Designing a Minibinder Against a Rhodanobacter Response Regulator

The starting design is a 73-residue helical minibinder that sits against a helix and neighboring loops of its target, a DNA-binding NarL/FixJ family response regulator from an unclassified Rhodanobacter. The target sequence may represent just one domain of that protein.

Target sequence: MDAPLKALFIDRDPTLSAAVADSLAGLKNIALLQAGSFALAESHLDQGNLDVLIIDIRVRRTGTGADFIARFAELHPHAGIVLVSADPKYYTHYYPPYSVCLQKPYGVDDLVDAIVSAIDRAPRA

Starting design: MESRLRRLLRGLAELLREARRRGRSKEDGFEEFVRSLEPGDRRVVLEFISGIPSRAYRRAAELLREYLREEAR

This is the structural model for those sequences.
Amino acid sequence: MDAPLKALFIDRDPTLSAAVADSLAGLKNIALLQAGSFALAESHLDQGNLDVLIIDIRVRRTGTGADFIARFAELHPHAGIVLVSADPKYYTHYYPPYSVCLQKPYGVDDLVDAIVSAIDRAPRA
Amino acid sequence: MESRLRRLLRGLAELLREARRRGRSKEDGFEEFVRSLEPGDRRVVLEFISGIPSRAYRRAAELLREYLREEAR
Repeated sequence: MDAPLKALFIDRDPTLSAAVADSLAGLKNIALLQAGSFALAESHLDQGNLDVLIIDIRVRRTGTGADFIARFAELHPHAGIVLVSADPKYYTHYYPPYSVCLQKPYGVDDLVDAIVSAIDRAPRA
Repeated sequence: MESRLRRLLRGLAELLREARRRGRSKEDGFEEFVRSLEPGDRRVVLEFISGIPSRAYRRAAELLREYLREEAR
């Protein structure tokens, strides 16, 4: 039996975060770790075997989202990355080239499709 | 070595891209993908998509359950 897909979800919107958790709550093959800020996300960053990052790039309007993503990519070089944005013009130039964009607003189908696409595009071991 | 789940999700991603490219429904891509899977692989995919509250993924899960029932004798 394969271990569950470990997903780190970072978005400061508590309503969206709760909706995502509810939508994915029954899944046995996904372990969802959620954080509303980069400070809260730091405790998850050192965890081994993270498979995908889903990150709202606006959660860091005053901070350095690119720095967090670069650290994530260094620590988890084979993990996928989903960049969530309401404004897609910010997602392509500052982030790993294999990143997948997910535009707000999105439904659960869009989220799962983005996760699957990000896993496919991630660097192989 | 890439895990079994990750390999299967790459296959799913490819079929979803192909369906979009051809202007076909996501559900048509799922049916083709499910038919191509070995029995053990079907169980792994079912566990991943089971419980996703979407029409397309529910249909894929139904197909997987049908195949698994037929295989179980």

All structures and effects on binding described here come from computation, and none has been measured.

From the binder's helix 1, R6 and R17 form salt bridges with target D51 and D120, R10 hydrogen-bonds to the target backbone at D120 and A122, and L12 and A13 rest on target V116. In helix 2, K26 pairs with target D109 and D113. F48 in helix 3 lies against target L5, N29, I30 and V116. The following loop places I52 on target L27 and V112, P53 on target V108, and S54 beside target D109, while Y57 in helix 4 meets target V112 and D113.

Each step alters the current lead, the best design so far, and is compared with it. Changes are always to the binder.

The first step combines L16P and R17I. L16 has no steady contact with the target, while R17 pairs with target D120. The variant shows greatly reduced predicted binding and is dropped. No reliable bound arrangement emerges. Proline tends to break helices and isoleucine cannot form a salt bridge, so either change could be responsible.

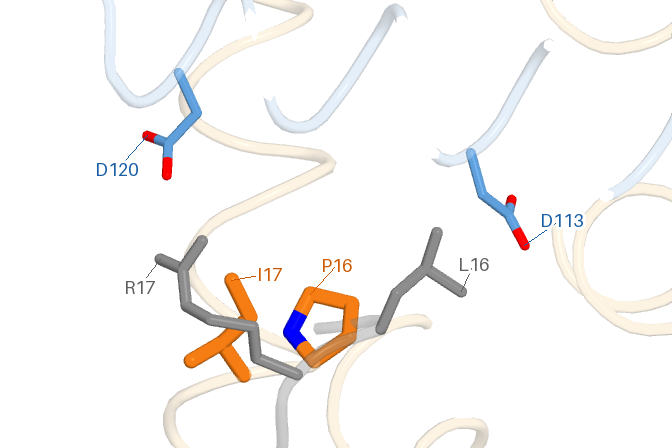
L16P and R17I near target D113 and D120, with old side chains in gray, new ones in orange and target residues in blue. Dashes in these pictures mark polar contacts in a single prediction; only those that persist from model to model count as bonds in the text.

Let's talk about R42Y, in helix 3, where the arginine makes no lasting target contact. It leaves predicted binding about the same, and the lead stays. The tyrosine does not engage the target either, which probably explains why it is tolerated despite small shifts elsewhere.

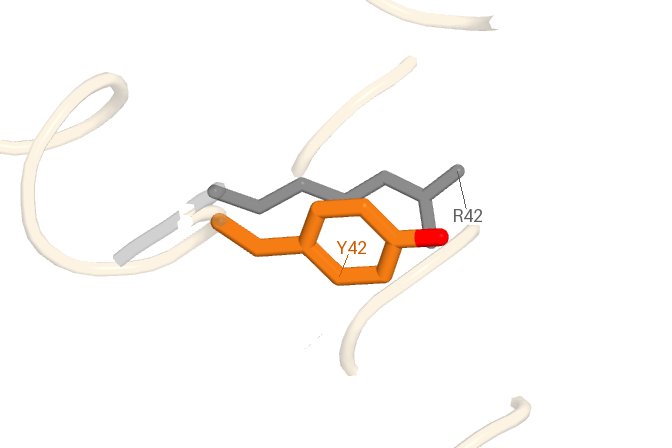
R42Y, with no target residue close enough to be drawn.

Next comes L5K. The binder's L5, in helix 1, only grazes target D2, A3, L5 and N29. Think of this change as a downgrade to predicted binding, and one that is not kept. The complex can no longer be modelled with confidence. A charge may be unwelcome at this partly hydrophobic edge of the interface.

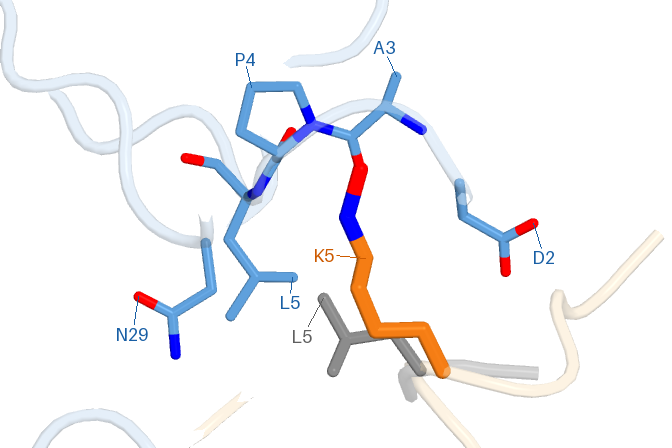
L5K beside target D2, A3, P4, L5 and N29.

Y57E replaces the ring that lies on target V112 and hydrogen-bonds to target D113. The predicted effect is that binding gets weaker, so the lead is unchanged. The glutamate keeps neither interaction and puts a negative charge near D113, while binder L12 and A13 slip off target V116. Lost packing and charge repulsion plausibly both contribute.

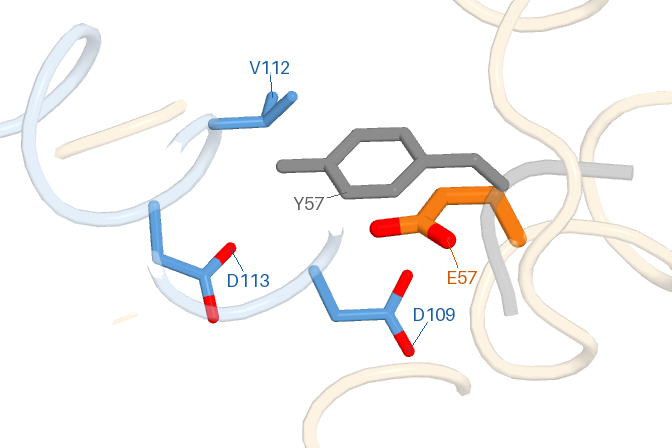
Y57E facing target D109, V112 and D113.

E14R reverses the charge of a helix 1 residue with no steady target contact. The variant shows improved predicted binding and becomes the current lead. R14 forms a salt bridge with target D120. It also comes near the positive target R124, but trading an acid for a base next to D120 appears to outweigh that cost.

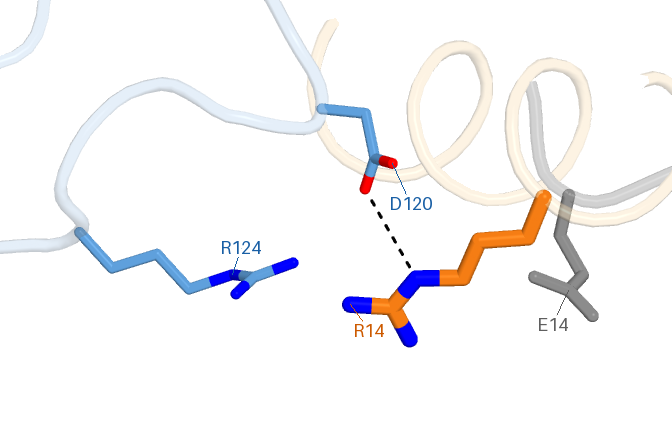
E14R near target D120 and R124.

Now consider F48M with S50L. F48 rests on target L5, N29 and I30, whereas the loop residue S50 has no regular partner. The pair hurts predicted binding badly and is discarded. M48 only brushes target L27 and N29, L50 only brushes target G26 and L27, and binder R6 and R10 lose some of their hold. Flexible methionine may fill the ring's space poorly, though this step cannot separate the two changes.

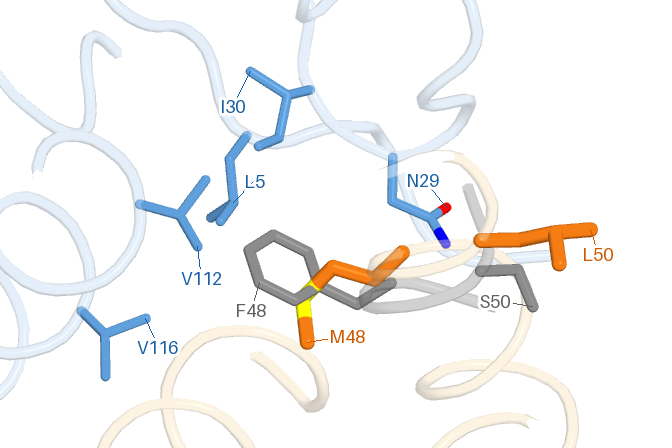
F48M and S50L, shown with target L5, N29, I30, V112 and V116.

L5Y puts a large aromatic residue in place of the binder leucine, which in the current lead touches target L5. This is a major downgrade to predicted binding and is set aside. Yet the tyrosine lies against target D2, A3, L5 and N29 and hydrogen-bonds to N29, so the contacts do not explain the result. Together with L5K, it suggests that the position prefers a nonpolar side chain of moderate size.

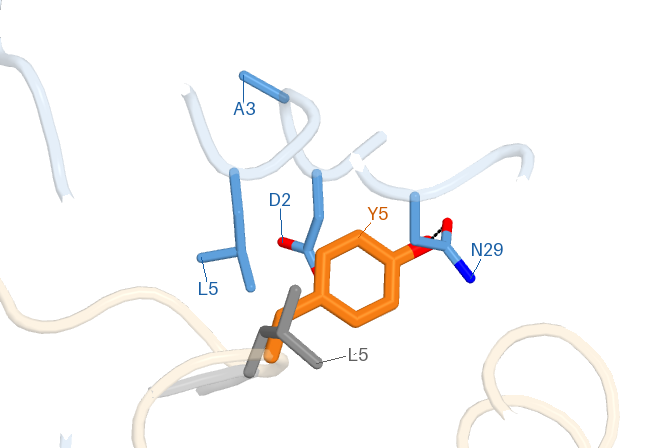
L5Y against target D2, A3, L5 and N29.

F48L changes only the phenylalanine that sits on target L5, N29 and I30. Binding is predicted to get weaker, and the lead keeps F48. Leucine still meets target N29 and I30 but no longer reaches target L5, and binder E47 loses a backbone hydrogen bond to target N29. Like methionine, leucine probably lacks the breadth to cover this patch.

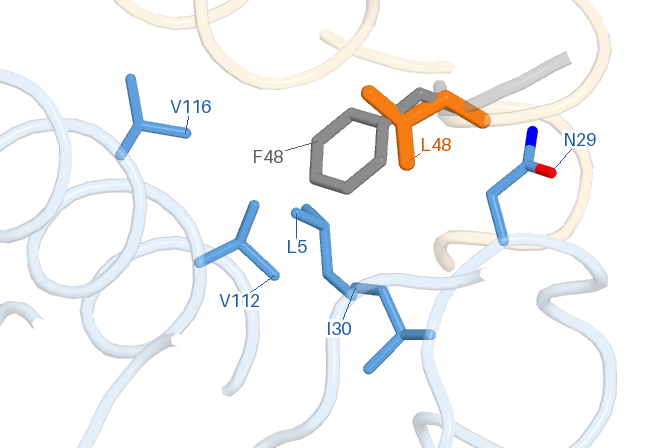
F48L among target L5, N29, I30, V112 and V116.

S54L enlarges a loop residue that lies against target D109. The variant shows sharply reduced predicted binding and is not adopted. Leucine still touches D109, but binder P53 leaves target V108 and F48 leaves target L5. A bulky, oily group is a poor neighbor for an aspartate and may push the loop out of place.

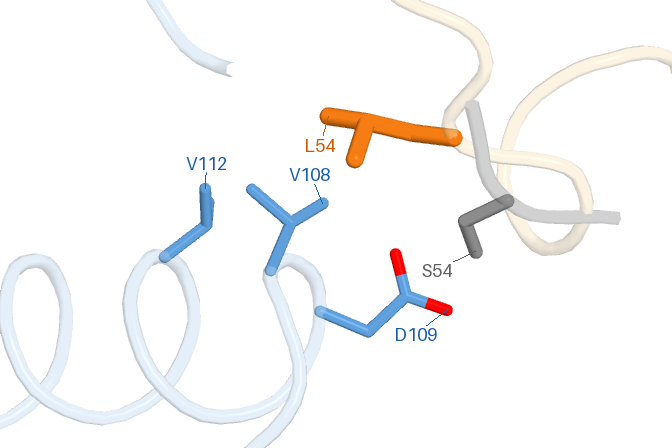
S54L beside target V108, D109 and V112.

Let's look at R10V with L16K. R10 hydrogen-bonds to the target backbone at I119, D120 and A122 and lies along target R124, while L16 has no steady partner. Together the changes greatly hurt predicted binding, and neither is kept. No dependable pose is found. Valine cannot supply the arginine's hydrogen bonds, a plausible cause, although the lysine may contribute.

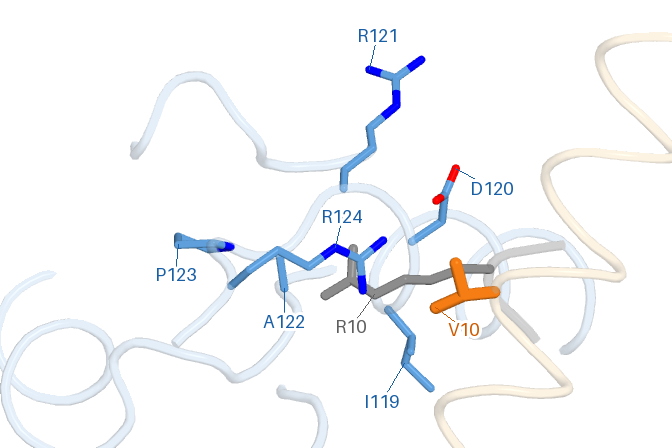
R10V near the target stretch from I119 to R124.

S50R and I52F both alter the loop, where S50 is largely free of the target and I52 sits on target L27 and V112. Think of the pair as a downgrade to modelled binding, leaving the lead as it is. F52 extends to target L24 as well, but R50 approaches the like-charged target K28, and binder K26 and S54 lose touch with target D109. Repulsion, crowding or both could be at work.

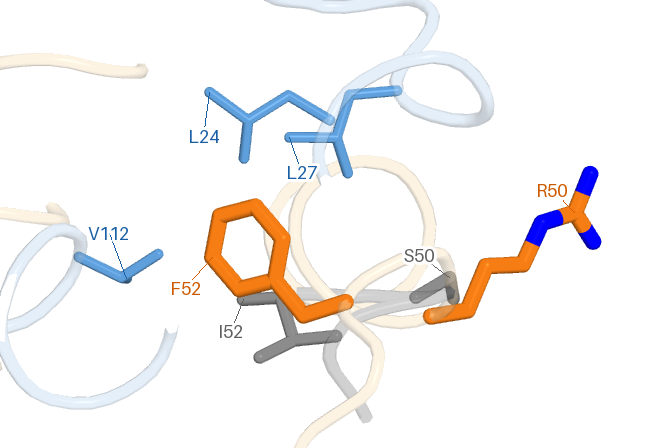
S50R and I52F, shown with target L24, L27 and V112.

I52V trims the same isoleucine on target L27 and V112 by one carbon. The expected effect is that binding gets stronger, and this variant becomes the current lead. Valine keeps both partners and adds target D109. Binder F48 now reaches target V112, R4 pairs with target D2, and V44 replaces E47 in the backbone hydrogen bond to target N29. The smaller side chain may let the surfaces settle together more closely.

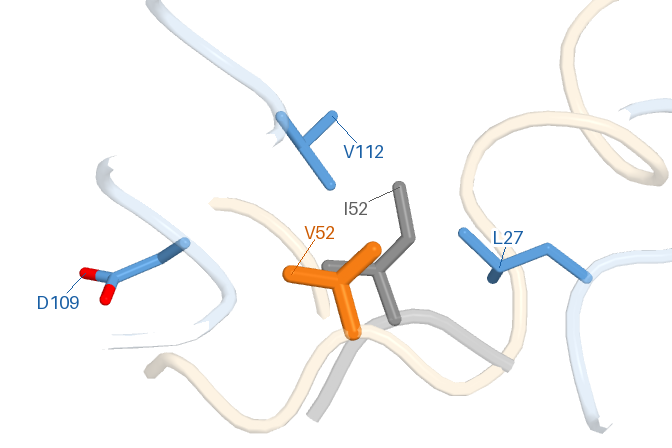
I52V against target L27, D109 and V112.

R10Q substitutes a neutral polar residue for the arginine that bonds to the target backbone at I119, D120 and A122. The variant shows much lower predicted binding and is dropped. Glutamine retains only a contact with target I119, and binder F48 and Y57 also lose some packing. Arginine's reach and charge seem to matter here, probably because the end of a helix exposes backbone carbonyls that attract a positive hydrogen-bond donor.

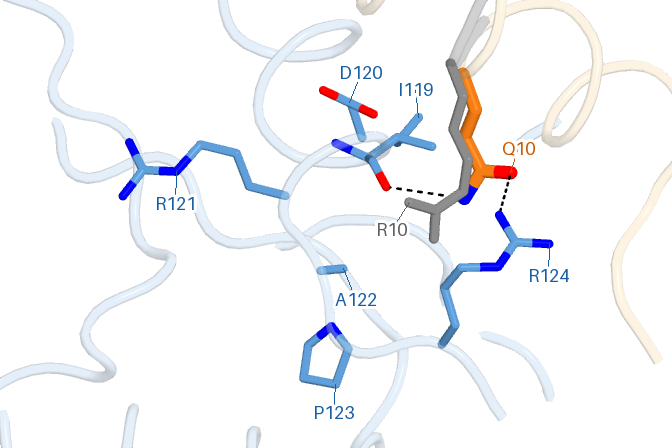
R10Q near the target stretch from I119 to R124.

Take S50N with Y57N. S50 just skims target G26 and L27, while Y57 lies across target D109, V112 and D113 and hydrogen-bonds to D113. The combination severely hurts predicted binding and is discarded. It yields no trustworthy bound structure. Loss of the ring would fit the earlier Y57E result, but S50N may share the blame.

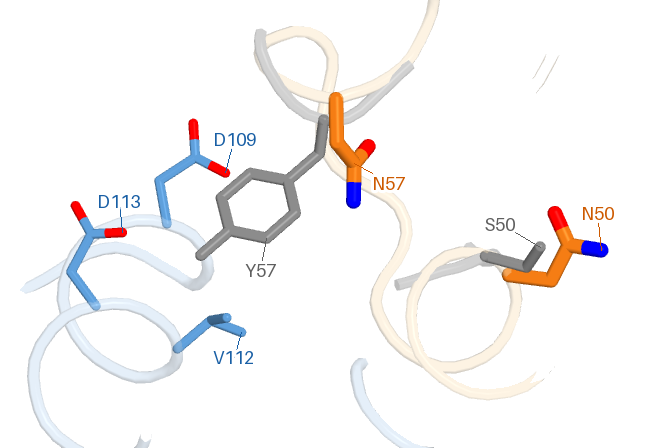
S50N and Y57N, shown with target D109, V112 and D113.

Y67L changes a helix 4 residue that does not steadily touch the target. Think of it as a neutral change for predicted binding, so the lead keeps its tyrosine. Leucine also stays clear of the target, and the minor contact losses elsewhere appear to cost little.

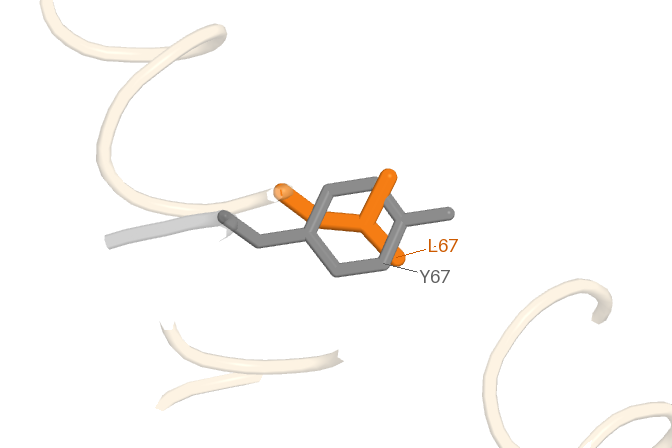
Y67L, with no target residue near enough to be drawn.

E32A and E47D arrive together. E32, in helix 2, has no steady target contact, and E47, in helix 3, shares a backbone-to-backbone hydrogen bond with target K28. Binding is predicted to get stronger, and both changes enter the current lead. D47 keeps that bond and also nestles against K28, while A32 remains off the interface. The shorter acid may fit better beside the lysine, and removing E32's charge may suit a largely acidic target face, but neither change is tested alone.

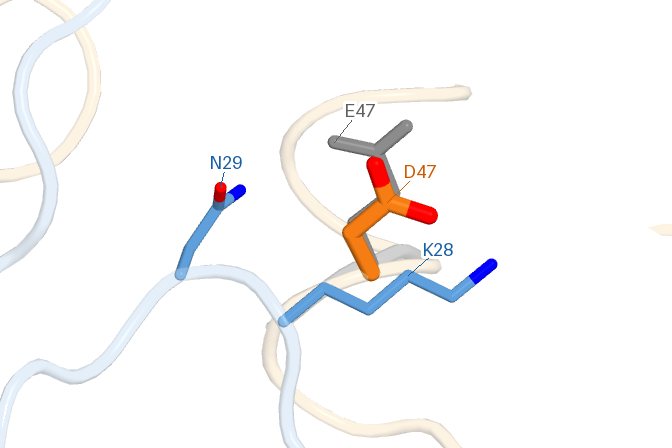
E47D beside target K28 and N29.

D28E in helix 2 is paired with another try of R42Y in helix 3. Neither original residue has a regular target partner. The variant shows essentially unchanged predicted binding and is not carried forward. Neither replacement engages the target, consistent with both positions lying outside the interface.

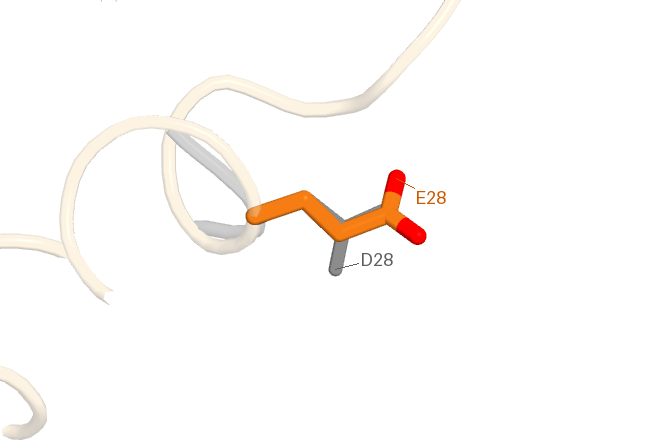
D28E, with no target residue close enough to be drawn.

Let's talk about R6I with I49Q. R6 forms a salt bridge with target D51, hydrogen-bonds to the target backbone at D51 and H78, and rests on target I119. I49 has no steady target contact. The pair greatly hurts predicted binding, and the lead stays. The binder's placement becomes uncertain. Isoleucine cannot reproduce R6's polar interactions, though glutamine at 49 could also disturb the binder's own packing.

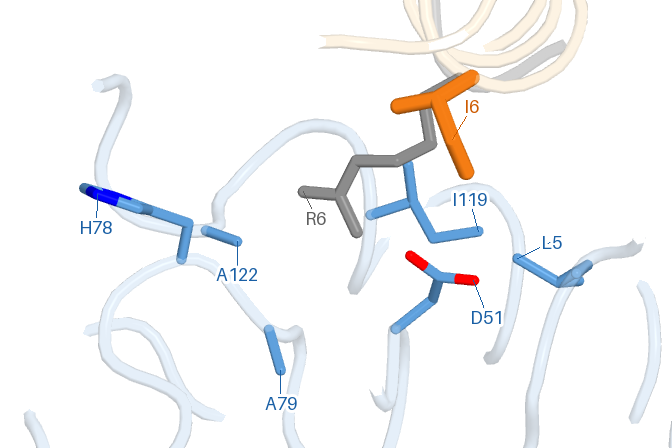
R6I among target L5, D51, H78, A79, I119 and A122.

L16Q puts a polar residue at a helix 1 position with no steady target contact. Think of it as neutral for predicted binding, so it is not adopted. Glutamine finds no partner, and binder V52 loses contact with target V112 at no evident cost. This tolerance hints that the earlier losses involving position 16 came from the accompanying changes, or from proline and lysine in particular.

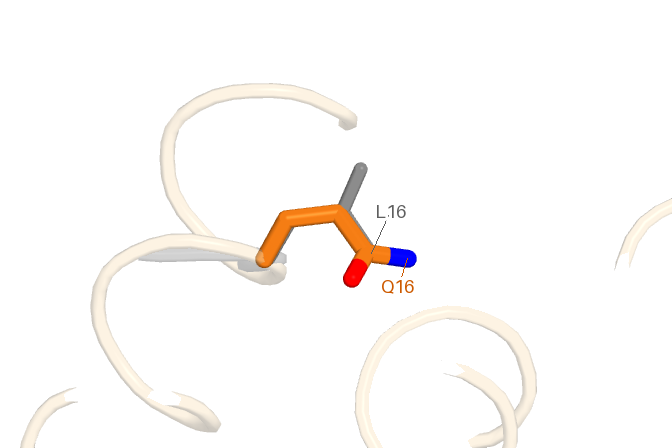
L16Q, with no target residue near enough to be drawn.

The best design overall carries E14R, E32A, E47D and I52V. It is predicted to bind far better than the starting design, and its interface is modelled with confidence. The salt bridge from R14 is not a steady feature of this final model, although R17 still pairs with target D120.

Final design: MESRLRRLLRGLARLLREARRRGRSKEDGFEAFVRSLEPGDRRVVLDFISGVPSRAYRRAAELLREYLREEAR

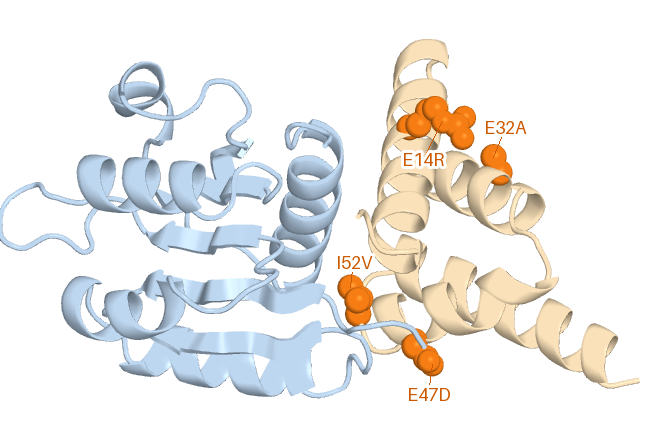
The final complex, with the target in pale blue, the binder in pale orange and the side chains that differ from the start as orange spheres.

The predictions favor a binder that covers the target's hydrophobic patch with side chains of well-matched size. That means phenylalanine at binder position 48 over target L5, I30, V112 and V116, a compact valine at 52 on target L27 and V112, and tyrosine at 57, spanning target V112 and D113. A small serine at 54 suits target D109, and leucine is the preferred residue of those tried at binder position 5.

Around that patch, the predictions favor positive side chains. Arginine at binder position 10 holds the target backbone near I119 and D120, and arginine is preferred to glutamate at 14. The final model also pairs binder R4, R6, R17 and K26 with target D2, D51, D120 and D113, respectively, though their individual contributions are not isolated. Aspartate at 47 beside target K28 is favored in combination with A32.

The predictions argue against an acid facing target D113, a shorter side chain at binder position 10, loss of the rings at 48 or 57, and added bulk at 5 or 54. Changes away from the interface, as at 28, 42 and 67, make little predicted difference, and extra contacts alone are no assurance of a better design.